# Side-chain swaps in a minibinder against a BRO1 domain-containing protein

The target is a BRO1 domain-containing protein from Euteleostomi.

Target sequence: MSPSMLSMLIKMTLAQAQECLFEKIALSGIRNEFFSLLKMAHEAAKVGDTYHQVHQSMSQTPIKDNVPFFWSTMAQVKTNHYRSLAHYFLATALLDHQRKSSSR

Starting binder sequence: EEEEEEEKSEKEEKEKKELKKQLRKELRESKKVMKRAVALAEDDDDDESHPEFIKRKFKAFEKFAKEVEELLD

The predicted pose of the binder on its target:
Amino acid sequence: MSPSMLSMLIKMTLAQAQECLFEKIALSGIRNEFFSLLKMAHEAAKVGDTYHQVHQSMSQTPIKDNVPFFWSTMAQVKTNHYRSLAHYFLATALLDHQRKSSSR
Amino acid sequence: EEEEEEEKSEKEEKEKKELKKQLRKELRESKKVMKRAVALAEDDDDDESHPEFIKRKFKAFEKFAKEVEELLD
């Protein structure tokens, strides 16, 4: 097992823990309030970025040939999913903030 | 020349040992974090389906961790 494969497994372990924490926070309720939405955006971005690093590592030979095929696809899907959520929460926060500022 | 090649090989083996130690540590720490998340979800529930979602993620992690431990052996 190469050092690069070991480093990838560390990142994948971290990504799953970060994902579980994000889902727990989301389960507690996402308030339509500027700072809460910014926090959700930040947490989603962390998960997405970690899965991105995992996917980049998996795309390199020999790691590509030595991991279950679904791990690479899963990392890519989760990267896109959580990065999209991060953009959604950020956009929602900015629109909510702008709307409240102008409603007066 | 041959000394440099053997020294490079020894550095790689030392790096692998450190990375294996770090990976085992991360598996343990992540398991603790995820167990805490499950426990907190059960305390917050107005809907039992929410704890089941988090529990499924933890179960998937446990399967992943088992596969990693087999690779390390």

All structures and all shifts in binding described here are computed predictions, untested by experiment.

## Candidate 1: Phe64Thr

Phe64, in the binder's second helix, lies against target Leu9, Met12, Thr13, Gln16 and Trp71. Swapping it for threonine is predicted to impair binding severely relative to the starting design, which remains the current lead. The variant cannot be placed reliably on the target, probably because a small, polar side chain cannot cover the surface the ring occupied.

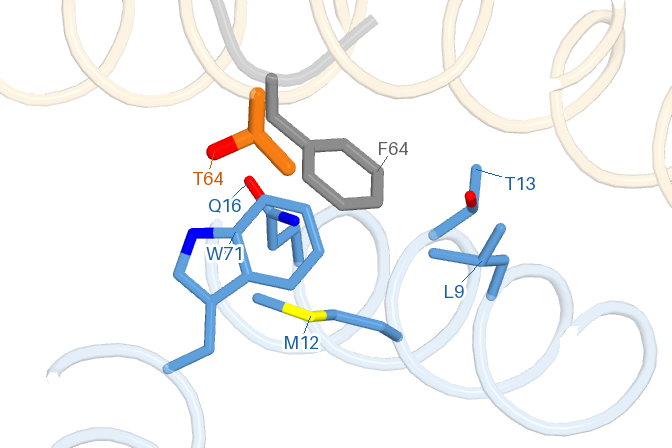
Phe64Thr overlaid on the earlier pose, with the old side chain in gray, the new one in orange, and target Leu9, Met12, Thr13, Gln16 and Trp71 in blue. Throughout, dashed lines are the polar contacts of just the one model drawn; some don't hold up in repeat predictions, and the text doesn't count them.

## Candidate 2: Glu26Leu and Ala37Ser

Both swaps fall in the binder's first helix, where Glu26 touches target Thr13 and Ala37 touches target Lys24. The pair is predicted to impair binding and is dropped. Leu26 meets target Ile10 as well as Thr13, and Ser37 stays against target Lys24, while binder Gln22 loses touch with target Ile10. This candidate alone cannot show which swap is responsible.

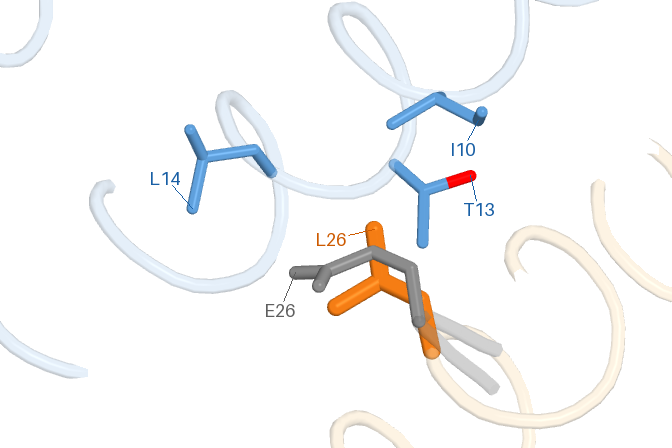
Glu26Leu beside target Ile10, Thr13 and Leu14.

## Candidate 3: Ala60Glu

Ala60 of the binder's second helix only grazes target Gln16. Glutamate here is predicted to impair binding, so alanine stays. The new side chain brushes target Gln16 and Lys78 without forming a salt bridge, and may bring a charge to the interface with too little in return.

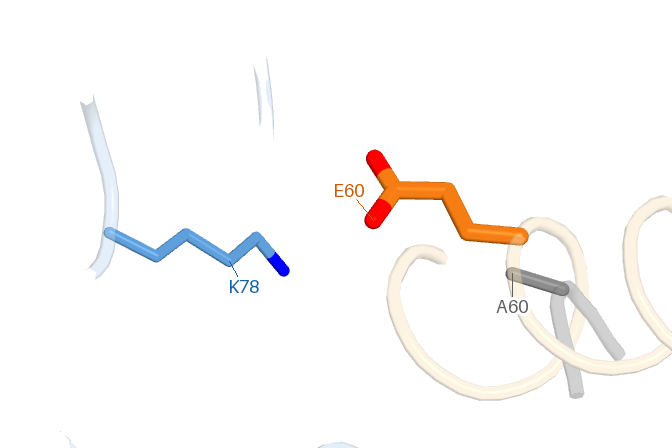
Ala60Glu near target Lys78.

## Candidate 4: His50Tyr and Ile54Lys

In the binder's second helix, His50 rests on target Leu27, and Ile54 on target Glu23 and Leu27. Changing them to tyrosine and lysine is predicted to impair binding greatly, and neither is kept. No dependable binding mode emerges. Lysine may be poorly tolerated beside the target's leucine, or tyrosine may be too bulky, but the effects cannot be separated.

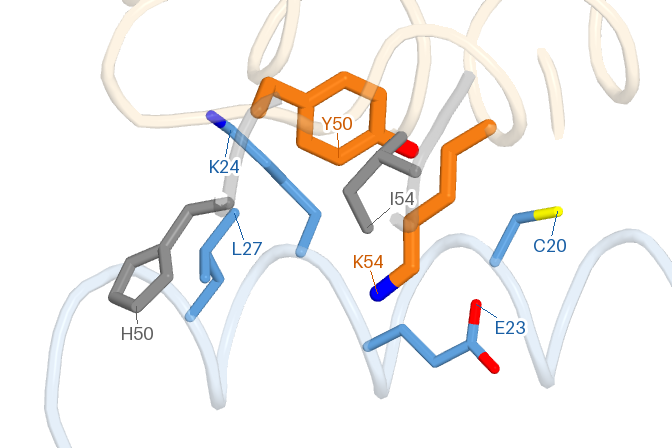
His50Tyr and Ile54Lys with target Cys20, Glu23, Lys24 and Leu27.

## Candidate 5: Glu13Lys

This swap reverses the charge of Glu13, a residue of the binder's first helix with no lasting target contact. It is predicted to impair binding sharply and is set aside. The binder's placement becomes uncertain, which the contacts do not explain.

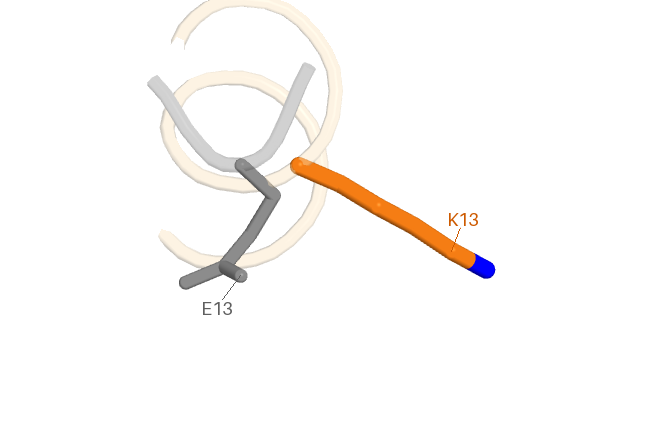
Glu13Lys, with no target residue near enough to draw.

## Candidate 6: Arg56Met

Methionine replaces Arg56, which sits in the binder's second helix without consistently touching the target. The swap is predicted to impair binding heavily, leaving the current lead unchanged. No well-defined complex results. The interface offers no explanation, although the arginine might help stabilize the binder itself.

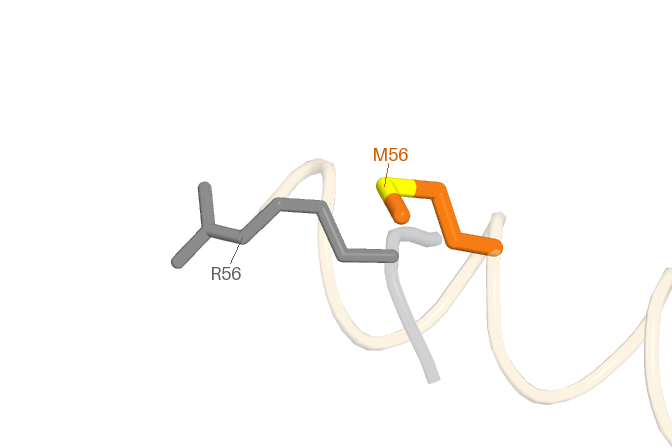
Arg56Met, with no target residue within drawing range.

## Candidate 7: Glu12Val

Glu12, early in the binder's first helix, leans on target Pro3. Valine in its place is predicted to impair binding severely and is not retained. The variant has no reliable position on the target. Valine is shorter than glutamate and less suited to helices, so it may lose the contact or unsettle this stretch.

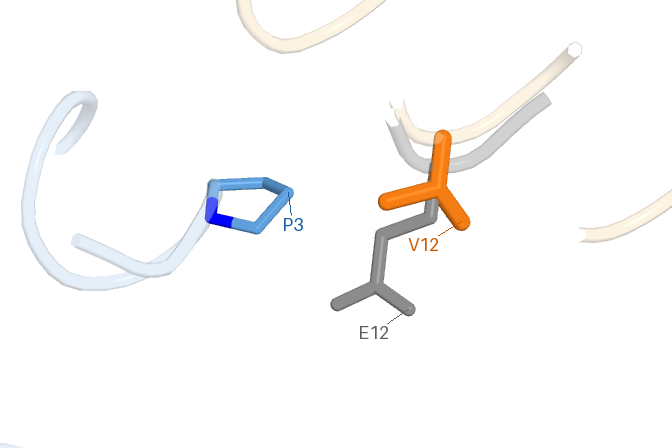
Glu12Val next to target Pro3.

## Candidate 8: Glu67Ile and Leu72Tyr

Near the end of the binder's second helix, Glu67 skims target Trp71 and Leu72 contacts target Met1. Introducing isoleucine and tyrosine, respectively, is predicted to impair binding greatly, and both are discarded. The complex is too uncertain for new contacts to be read. Either a branched residue in the helix or a large ring near the target's N-terminus could be the cause.

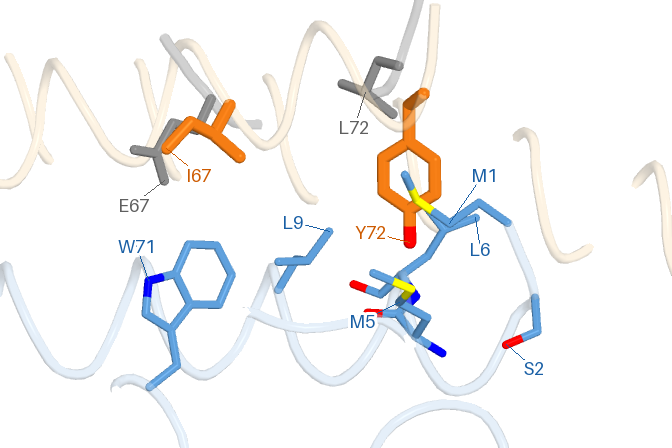
Glu67Ile and Leu72Tyr overlaid on the earlier pose, with target Met1, Ser2, Met5, Leu6, Leu9 and Trp71.

## Candidate 9: Leu27Ser

The binder's own Leu27, in its first helix, sits against target Thr13. Serine is predicted to impair binding by a wide margin, so the starting design is still the current lead. No settled arrangement is found, plausibly because serine cannot supply the nonpolar bulk that leucine presents to the threonine.

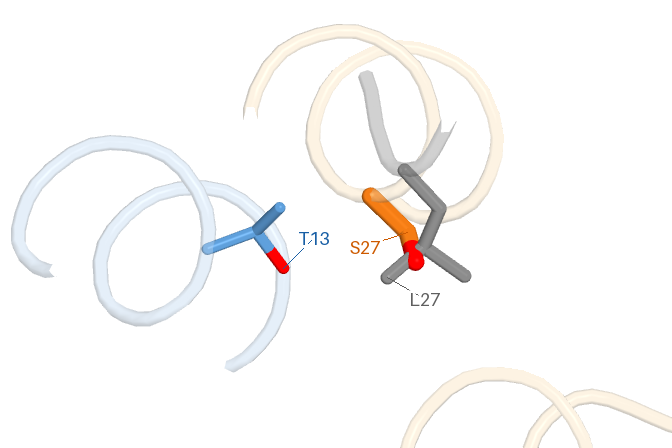
Leu27Ser overlaid on the earlier pose, beside target Thr13.

## Candidate 10: Lys57Arg and Glu67Phe

Lys57, in the binder's second helix, forms a salt bridge with target Glu19, touches target Glu23 and lies near the like charge of target Lys78. Binder Glu67 makes only glancing contact with target Trp71. Swapping them for arginine and phenylalanine is predicted to improve binding, and this candidate becomes the current lead.

Arg57 forms salt bridges with both target Glu19 and Glu23, though target Lys78 remains close, and Phe67 settles against target Trp71. Arginine's broad charged group can span neighboring carboxylates, and an aromatic ring suits tryptophan's flat surface. Either or both may account for the gain.

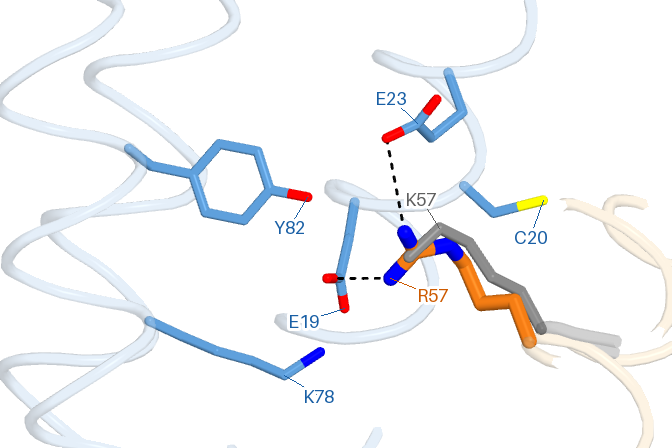
Lys57Arg among target Glu19, Cys20, Glu23, Lys78 and Tyr82.

## Candidate 11: Ala37Ser

In the current lead, binder Ala37 lightly brushes target Cys20. Serine, now introduced alone, is predicted to impair binding severely and is rejected. The binder no longer has a dependable placement. A hydroxyl may be costly to bury here, or serine may weaken the helix; either would also fit the loss in candidate 2.

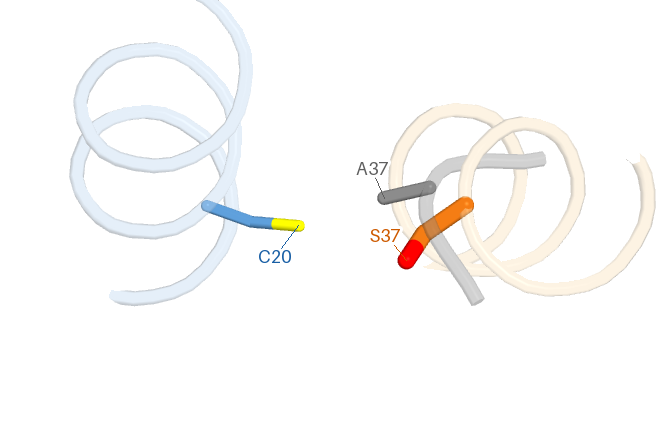
Ala37Ser overlaid on the earlier pose, near target Cys20.

## Candidate 12: Leu19Ala and Leu40Phe

Along the binder's first helix, Leu19 contacts target Pro3, Leu6 and Ile10, while Leu40 contacts target Lys24. The double swap is predicted to impair binding, and both leucines are kept.

Ala19 has no steady partner, whereas Phe40 reaches target Lys24 and Ile25. The binder shifts: its Leu23 meets target Ser7 and its Ser30 hydrogen-bonds to target Thr13, but its Glu15 leaves target Pro3 and its Lys16 and Lys20 leave target Leu6. Losing a hydrophobic anchor at position 19 could explain this, though Phe40 may contribute.

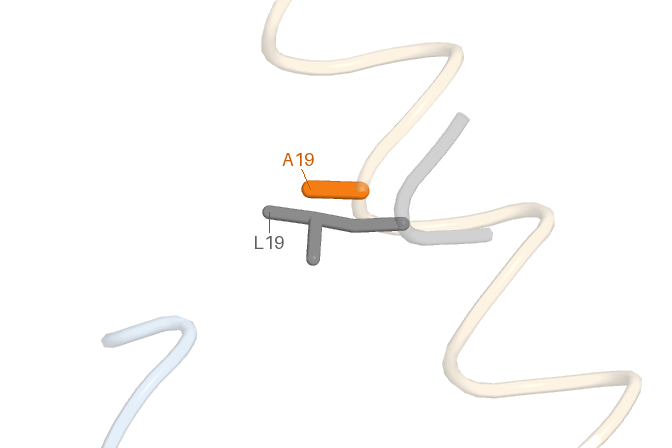
Leu19Ala, with the old binder overlaid on the new pose and no target residue close enough to draw.

## Candidate 13: Leu27Ala

Binder Leu27, still against target Thr13, now becomes alanine. This is predicted to impair binding greatly, and the current lead stands. As with serine, the complex is poorly defined. Because alanine is nonpolar and favors helices, the shared problem is probably the loss of leucine's size.

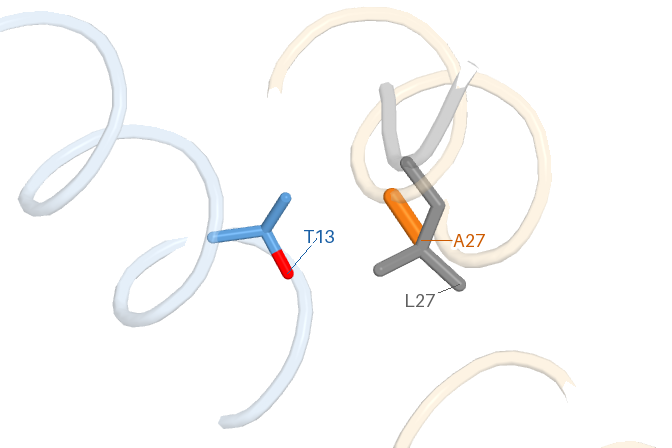
Leu27Ala overlaid on the earlier pose, beside target Thr13.

## Candidate 14: Glu26Leu

Binder Glu26, which touches target Thr13, is swapped for leucine with no accompanying change. The swap is predicted to improve binding and joins Arg57 and Phe67 in the current lead. Leu26 contacts target Ile10, Thr13 and Leu14, a largely nonpolar patch that likely suits it better than a carboxylate. This points to Ala37Ser as the liability in candidate 2, although the background differs.

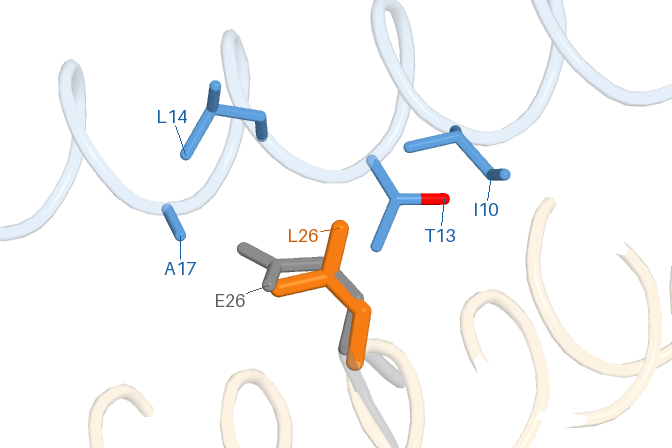
Glu26Leu with target Ile10, Thr13, Leu14 and Ala17.

## Candidate 15: Ile54Met

Binder Ile54 touches only target Glu23 in the current lead. Methionine here is predicted to improve binding and is carried forward. Met54 extends across target Cys20, Glu23, Lys24 and Leu27. Binder Met34 also gains contact with target Ala17, and binder Ala37 with target Lys24, while binder Arg57 trades close packing with target Glu23 for Cys20 and keeps its salt bridges. A flexible, uncharged chain probably follows this surface better than branched isoleucine, without the charge that lysine brought in candidate 4.

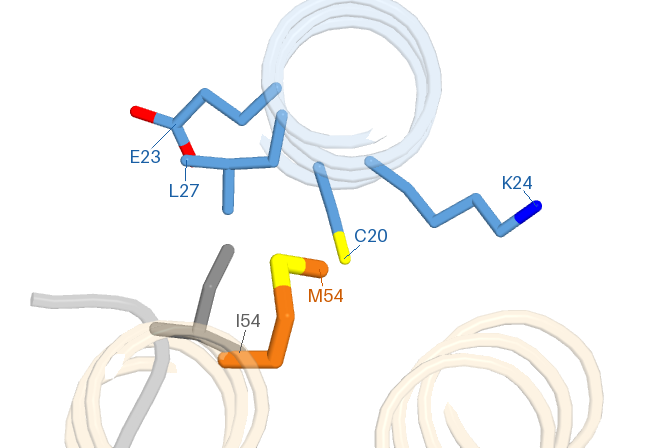
Ile54Met with target Cys20, Glu23, Lys24 and Leu27.

## Candidate 16: Ser30Ile

Ser30, in the binder's first helix, is in marginal contact with target Thr13 and Ala17. Isoleucine is predicted to impair binding sharply, so serine remains. Ile30 does meet target Thr13 and Leu14, but binder Leu27, Met34 and Met54 lose contact with target Thr13, Gln16 and Lys24, respectively. The added bulk may act as a wedge between the proteins.

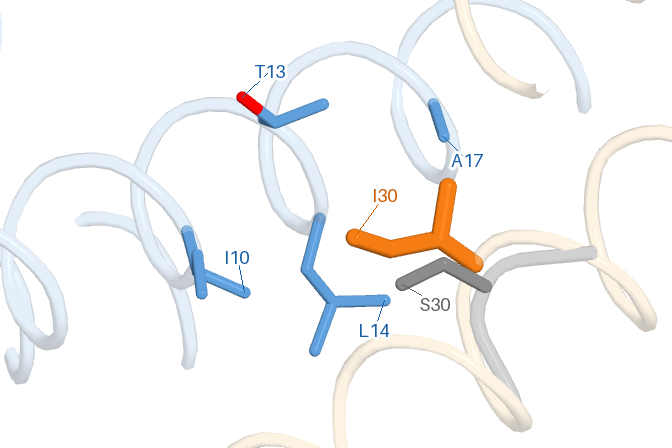
Ser30Ile, with the old binder overlaid on the new pose, beside target Ile10, Thr13, Leu14 and Ala17.

## Candidate 17: Val33Phe

Val33 of the binder's first helix has no persistent target contact in the current lead. Phenylalanine is predicted to leave binding essentially unchanged and is not adopted. The ring reaches target Cys20 and Leu21, but these contacts bring no evident benefit, for reasons that are unclear.

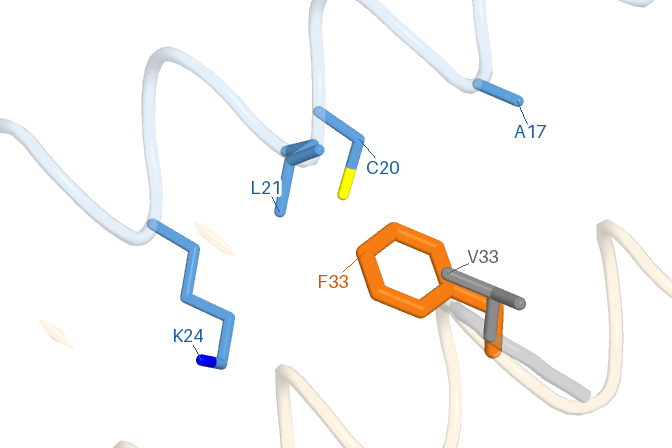
Val33Phe with target Ala17, Cys20, Leu21 and Lys24.

## The final design and what the target favors

The best design is candidate 15, with the sequence: EEEEEEEKSEKEEKEKKELKKQLRKLLRESKKVMKRAVALAEDDDDDESHPEFMKRRFKAFEKFAKFVEELLD

Together, its swaps Glu26Leu, Ile54Met, Lys57Arg and Glu67Phe are predicted to improve binding greatly over the start, and its interface is modelled with confidence.

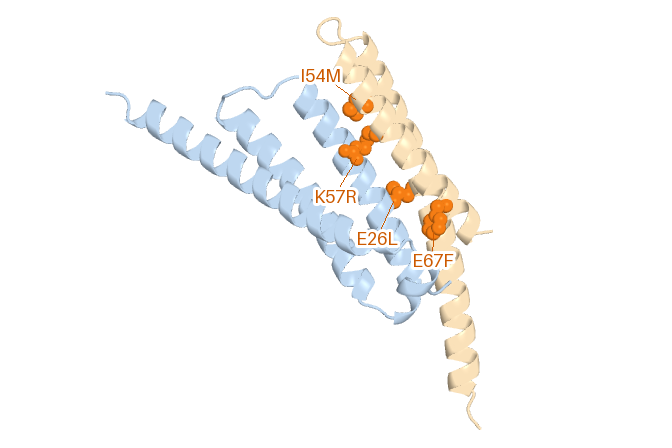
The final complex, with the target in pale blue, the binder in pale orange, and the side chains from Glu26Leu, Ile54Met, Lys57Arg and Glu67Phe as orange spheres.

The predictions favor a mostly nonpolar face built from both binder helices. On the first, leucines at 19, 23, 26 and 27 cover the target from Pro3 to Leu14, and Met34 continues over target Gln16, Ala17 and Cys20. On the second, they favor flexible methionine at 54 and a large ring at 64, with Phe61 lying alongside. Arginine at 57, bridging target Glu19 and Glu23, and phenylalanine at 67, against target Trp71, are supported only as a pair.

The predictions argue against shrinking binder Leu27 or Phe64, enlarging Ser30 to isoleucine, and placing serine at 37 or glutamate at 60. They also favor keeping binder Glu12, Glu13 and Arg56, even though the last two make no lasting target contact. Added bulk is favored where it extends the contact surface while leaving the neighboring anchors in place.